# Reading the Interface Between a Minibinder and a Bacterial Regulator

The target is a post-transcriptional regulator from Bacilli, possibly a single domain of the protein. Its binding site is mostly helical and mixes hydrophobic and charged side chains.

Target sequence: MVEHERLFSKVLPVLKSKLEEMNLNGYEGITIEEIWNYCLQKKWRKKNLDEIRIHEAVSTIFSLKASEIVNYLQIQQFQSTNWFSEVNQEELRELLNPTNNNNSDKENV

The binder is a 71-residue miniprotein that faces this site with three β-strands.

Starting binder sequence: DERYKIEIRVFIFPEDDGRILTVVRAFQISLETGDDLKLANLNFYQPPDQEEPDYTIEEMIQMALEAAAAQ

Co-folded model of the target and the binder:
């Protein structure tokens, strides 16, 4: 379900172009809806979206950094699945890196 | 003239108050590595009381290409 559907429909071509940019930079697997939700939750949390100008929305979308969106998505996935687990940046960073957790042989000794 | 792929995207947004926003994106992608992305985004406004835009679309594209190359 897409919140603020009027604004979303107006900037959908912009979101598609931003996704194209991220794919060109090697970030695949991000969806239009994920980019949109990131804007709503992190960029426009305190804004009245009924009053936002198109140029402001466009500028925000094109200024997004794919690494920040990926980090947001990974943290959100952790928070939805782990209530009492220690969610920290180091654990999240390890999950984002392909270290093959079972065979990395991290020893405490 | 090196080995670059060039992509252009043009977006035109008429606003409720009669302004027209044109956004031009230019991508230059190195064909040798694929990780040398040069990108520019330029915004052009046409006020509601202006009958003709300041630049043609071709001029806006050229400006975006030059901005991307300067990255």
């Amino acid at each position: 379900m897409v919140e603020h559907e009027r604004l979303f429909s107006k900037v959908l071509p912009v979101l598609k172009s931003k996704l194209e940019e991220m794919n060109l930079n090697g970030y695949e697997g991000i969806t239009i809806e994920e980019i949109w939700n990131y804007c709503l939750q992190k960029k426009w949390r305190k804004k009245n979206l009924d009053e936002i100008r198109i140029h402001e929305a466009v500028s925000t979308i094109f200024s997004l950094k794919a690494s920040e969106i990926v980090n947001y998505l990974q943290i959100q996935q952790f928070q939805s699945t782990n209530w009492f687990s220690e969610v920290n940046q180091e654990e999240l960073r390890e999950l984002l890196n392909p270290t093959n957790n079972n065979n990395s042989d991290k020893e405490n000794v | 003239d090196e080995r670059y792929k060039i992509e252009i995207r043009v977006f035109i947004f008429p606003e409720d108050d009669g302004r027209i926003l044109t956004v031009v994106r230019a991508f230059q992608i190195s064909l040798e590595t694929g990780d040398d992305l040069k990108l520019a985004n330029l915004n052009f406004y046409q006020p509601p009381d202006q009958e003709e835009p300041d630049y043609t679309i071709e001029e806006m594209i050229q400006m975006a290409l030059e901005a991307a190359a300067a990255q």

All structures and outcomes here come from computation, and none from measurement. Each mutant is made from the current lead, the best design so far, and is compared with it.

## 1. F27W

Binder Phe27, on strand 2, rests against target Glu21 and Leu24. With tryptophan in its place, predicted affinity is far lower.

The mutant cannot be placed reliably on the target, so its contacts are unknown. The larger indole may not fit the space available to a phenyl ring.

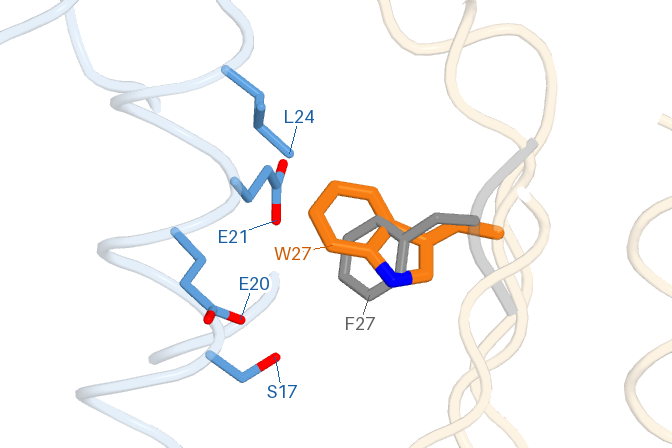
F27W beside target Ser17, Glu20, Glu21 and Leu24, with the old side chain gray, the new one orange and target residues blue. The close-ups each come from a single predicted structure, whose polar contacts are dashed; a bond that most other predictions lack is treated as absent in the text.

## 2. R9V

On strand 1, binder Arg9 forms a salt bridge with target Glu20. The valine mutant ranks far worse.

No dependable binding arrangement emerges. Valine is short and uncharged, so loss of the salt bridge is a likely cause.

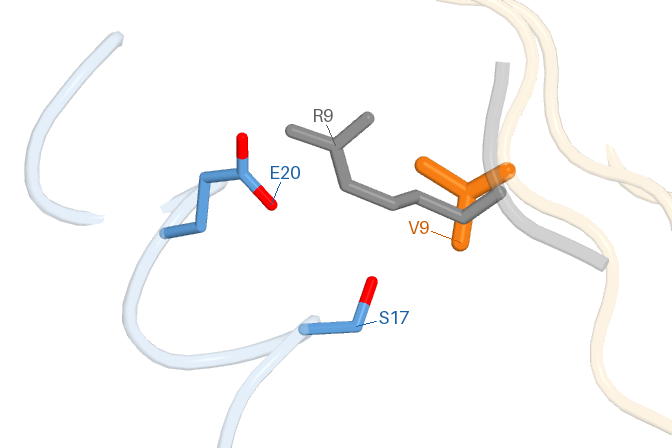
R9V laid onto the earlier design's pose, with target Ser17 and Glu20.

## 3. R25L

Binder Arg25, on strand 2, hydrogen-bonds to the backbone and side chain of target Ser17. It also forms a salt bridge with target Glu21 and lies against Phe62, close to the like charge of Lys18. Leucine gives a far lower predicted affinity.

The modelled complex is too uncertain to read. Leucine could offer hydrophobic contact, but presumably that cannot replace arginine's polar bonds.

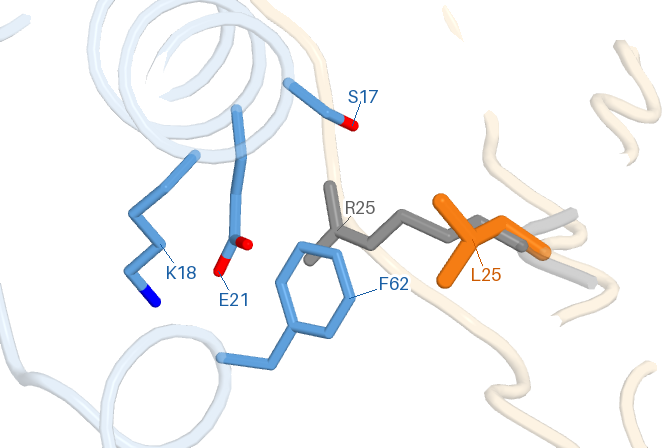
R25L laid onto the earlier design's pose, with target Ser17, Lys18, Glu21 and Phe62.

## 4. F11Y

Binder Phe11, on strand 1, nestles among target Pro13, Val14, Ser17 and Phe62. The tyrosine mutant ranks far worse, and the starting design remains the current lead.

Its position on the target is unresolved. Tyrosine adds only a hydroxyl, which may be crowded or lack a bonding partner in this largely nonpolar patch.

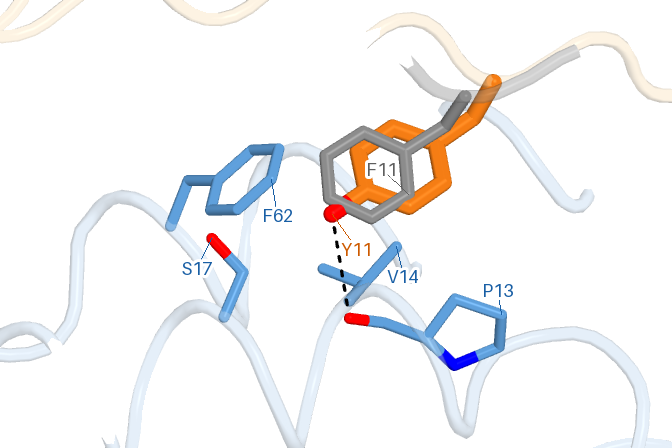
F11Y among target Pro13, Val14, Ser17 and Phe62.

## 5. D35R

Binder Asp35 sits in a loop and makes no consistent contact with the target. When arginine reverses its charge, predicted affinity is higher, and this mutant becomes the current lead.

Arg35 has no regular partner either, so contacts do not explain the gain. Longer-range electrostatics or a change in the loop's shape could contribute.

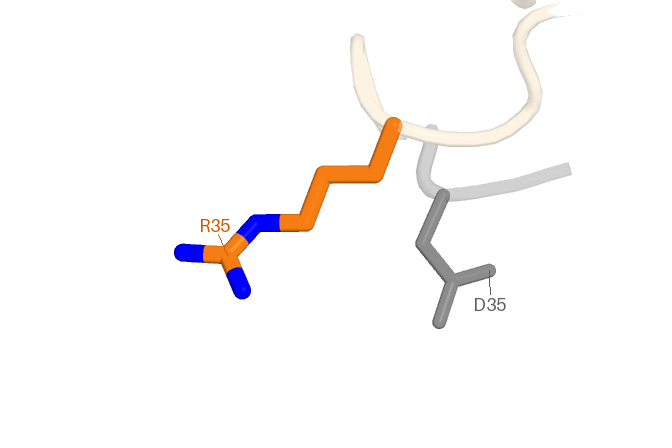
D35R, with no target residue near enough to draw.

## 6. N43Y

Binder Asn43, on strand 3, has no lasting contact with the target. The tyrosine mutant ranks better, so N43Y is carried forward with D35R.

Tyr43 lies against target His55 and Ser59. Its ring probably covers surface that the shorter asparagine cannot reach.

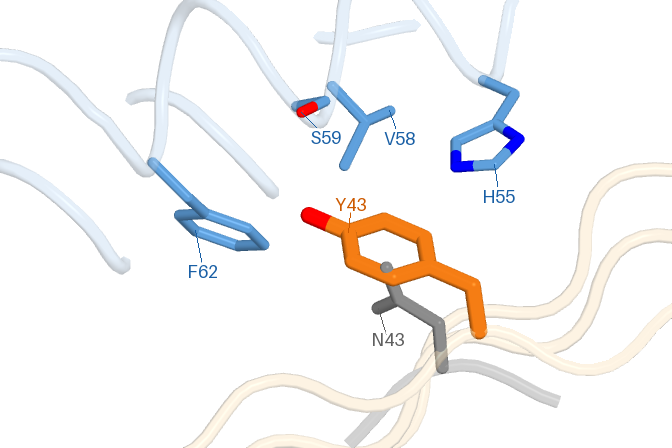
N43Y with target His55, Val58, Ser59 and Phe62.

## 7. F27T

Threonine replaces binder Phe27, whose ring contacts target Glu21 and Leu24. Predicted affinity is lower, and the current lead keeps phenylalanine.

Thr27 does not reliably touch the target. Together with F27W, this suggests a size preference: threonine is too small to reach, while tryptophan may be too bulky.

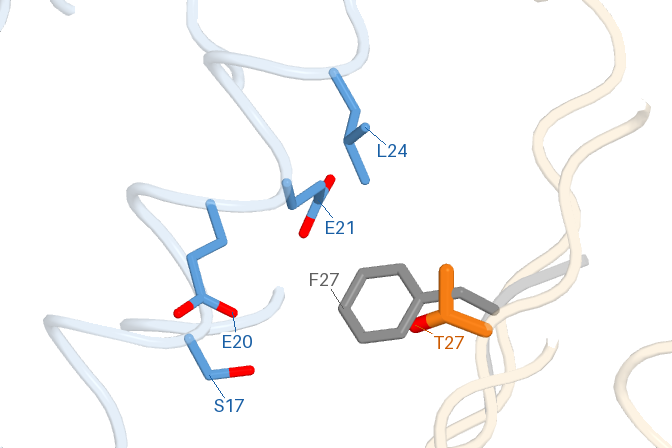
F27T with target Ser17, Glu20, Glu21 and Leu24.

## 8. D36L

Binder Asp36 is a loop residue without a stable target partner. Leucine here makes the design rank better, and D36L joins the current lead.

Leu36 presses against target Leu24 and Asn25, and its backbone hydrogen-bonds to that of Leu24. Elsewhere, binder Glu15 gains contact with target Ile54, while binder Val23 and Asn41 lose contact with target Val58 and Phe62, respectively. A nonpolar side chain plausibly lets the loop settle onto the target, where an aspartate would be costly to strip of water.

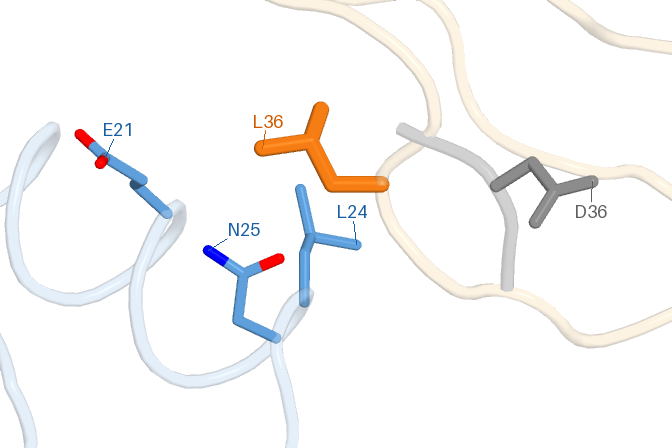
D36L with the old binder laid onto the new pose, beside target Glu21, Leu24 and Asn25.

## 9. R19A

Binder Arg19, on strand 2, lies near another positive charge, target Arg53. Alanine leaves predicted affinity about the same and is not adopted.

Ala19 makes no persistent contact. Binder Glu15 gains a hydrogen bond to the backbone of target Ile54 and binder Leu21 meets target Val58, but binder Tyr43 loses target His55. These shifts may cancel, or the repulsion may be weak to begin with.

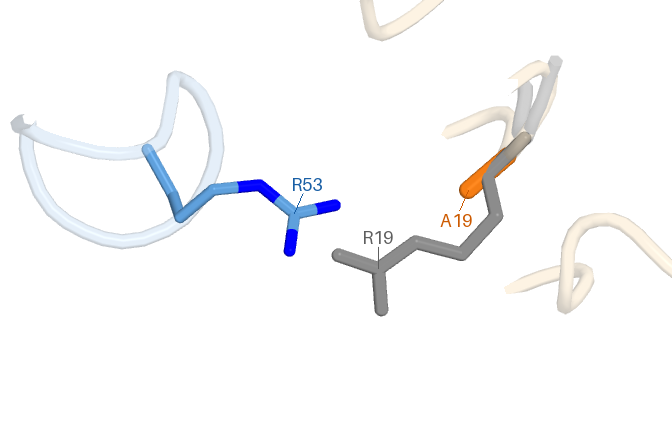
R19A with target Arg53.

## 10. P14E

Binder Pro14, on strand 1, does not consistently touch the target. The glutamate mutant ranks about level with the current lead, so proline stays.

Glu14 only grazes target Ile54. Its binder neighbour Glu15 trades a salt bridge with target Arg53 for packing on that residue and hydrogen bonds to the backbone of target Ile54 and His55. The exchange appears roughly even.

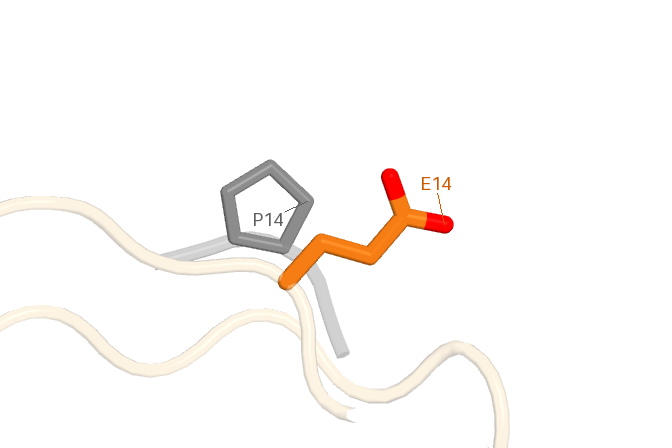
P14E, with no target residue close enough to show.

## 11. R25Y

Tyrosine replaces binder Arg25, which bonds with target Ser17 and Glu21 and leans on Phe62, near Lys18. The mutant ranks far worse and is set aside.

Tyr25 still touches target Phe62 and hydrogen-bonds to Glu21, but the salt bridge and the bonds to Ser17 are gone. Since leucine also fares badly, arginine's charge and hydrogen bonding probably outweigh any repulsion from target Lys18.

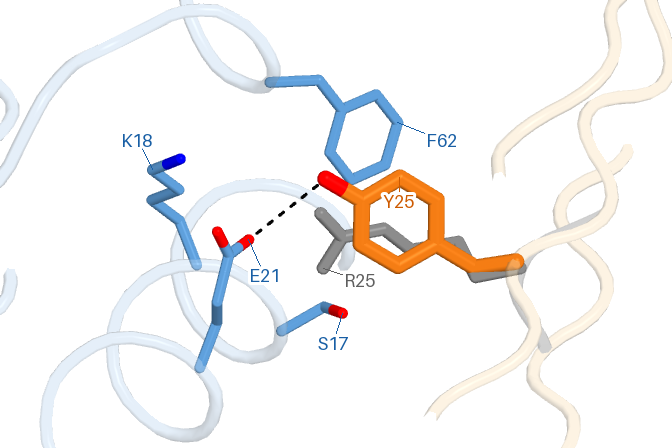
R25Y with target Ser17, Lys18, Glu21 and Phe62.

## 12. F13W

Binder Phe13, on strand 1, covers target Val14, Ile54 and Val58. Predicted affinity is essentially unchanged with tryptophan, and the current lead stands.

Trp13 keeps those contacts and adds a hydrogen bond to the backbone of target Lys10. Binder Val23 loses contact with target Phe62, which may offset the new bond.

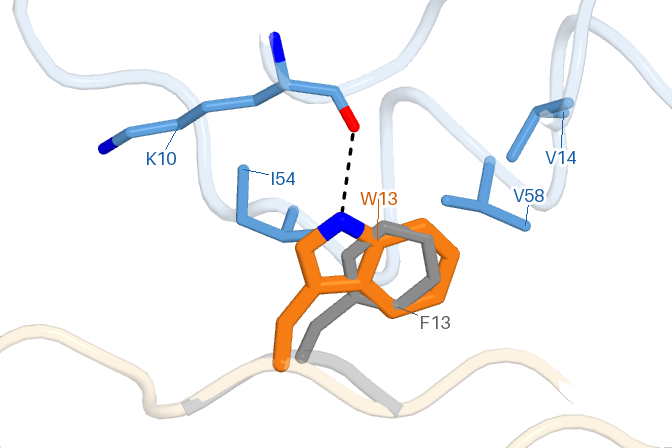
F13W with target Lys10, Val14, Ile54 and Val58.

## 13. F13I

Here the ring of binder Phe13, against target Val14, Ile54 and Val58, gives way to β-branched isoleucine. The mutant ranks about the same and is not kept.

Of those partners, Ile13 retains only Ile54. Binder Asp16 gains salt bridges with target Arg6 and Lys10, and binder Leu21 reaches target Val58, possibly compensating.

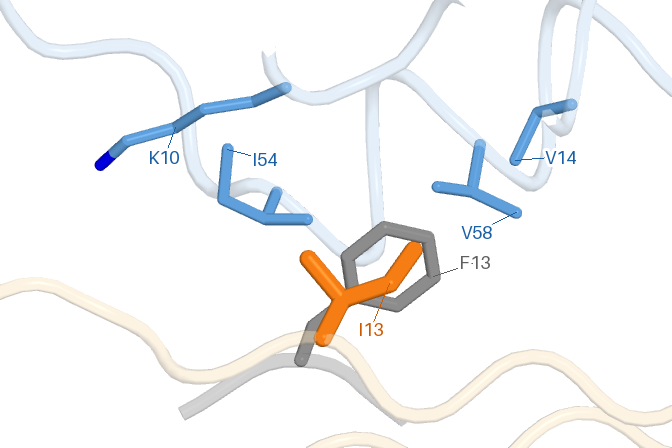
F13I with target Lys10, Val14, Ile54 and Val58.

## 14. F13L

Leucine takes the place of binder Phe13 over the same hydrophobic patch. Predicted affinity hardly moves, so phenylalanine remains.

Leu13 contacts only target Ile54, and binder Glu15 rearranges as it does in P14E. The results at position 13 suggest that it accepts hydrophobic side chains of quite different sizes.

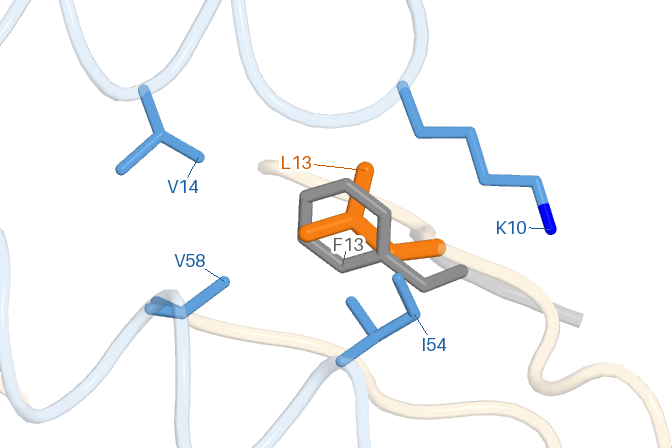
F13L with target Lys10, Val14, Ile54 and Val58.

## 15. R19K

Binder Arg19, near target Arg53, becomes lysine, preserving the positive charge. The ranking is much the same, and the current lead is retained.

Lys19 also sits close to target Arg53. Neither keeping nor removing the charge has much effect, perhaps because water screens the pair.

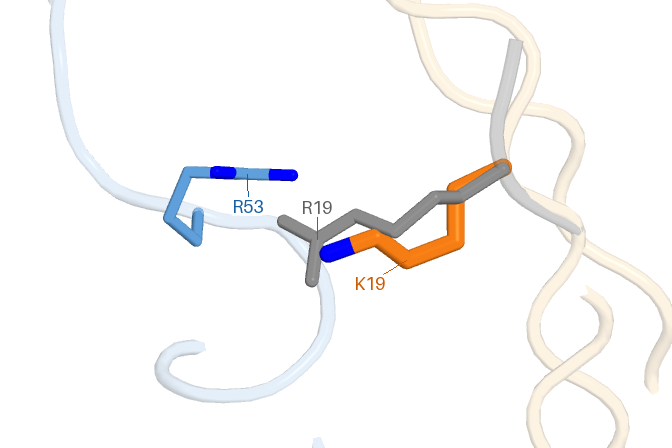
R19K with target Arg53.

## 16. E15L

Binder Glu15, on strand 1, forms a salt bridge with target Arg53 and touches Ile54. Leucine gives a similar predicted affinity and is not carried forward.

Leu15 rests on target Ile54 and His55. Target Arg53 loses its salt bridge with binder Asp17 and is no longer close to binder Arg19, while binder Tyr43 parts from target His55. New packing and reduced repulsion may balance the losses.

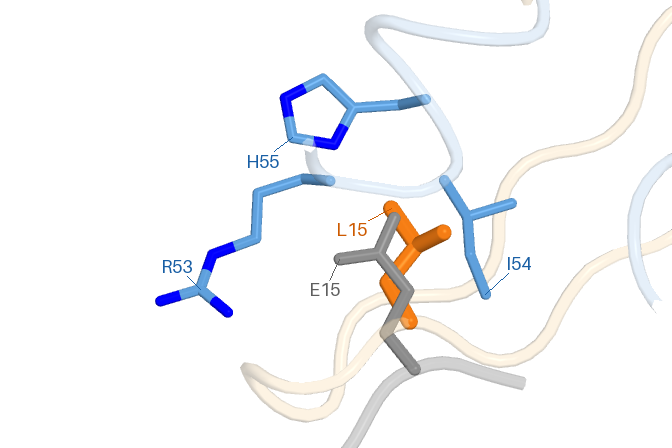
E15L with target Arg53, Ile54 and His55.

## What this target wants from a binder

The best design carries D35R, D36L and N43Y. It ranks far better than the start, and its interface is predicted with confidence.

Final binder sequence: DERYKIEIRVFIFPEDDGRILTVVRAFQISLETGRLLKLANLYFYQPPDQEEPDYTIEEMIQMALEAAAAQ

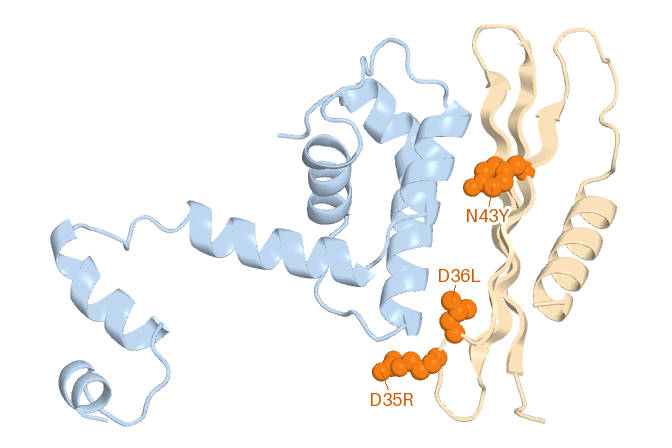
The whole final complex, with the target pale blue, the binder pale orange and side chains that differ from the start as orange spheres.

The predictions favor arginines at binder positions 9 and 25, facing target Glu20 and Glu21. They also favor phenylalanine at position 11, in the patch around target Val14 and Phe62, and at position 27, beside target Leu24. Around this core, they prefer binder Leu36 against target Leu24 and Asn25, and binder Tyr43 near target His55. Arginine outranks aspartate at binder position 35, although no contact accounts for it.

The binder region near target Arg53 and Ile54 looks more forgiving. Position 13 accepts varied hydrophobic residues, and the mutations tried at 14, 15 and 19 make little difference. To preserve predicted affinity, avoid uncharged replacements for binder Arg9 and Arg25, a hydroxyl on Phe11, and a bulkier or much smaller side chain in place of Phe27.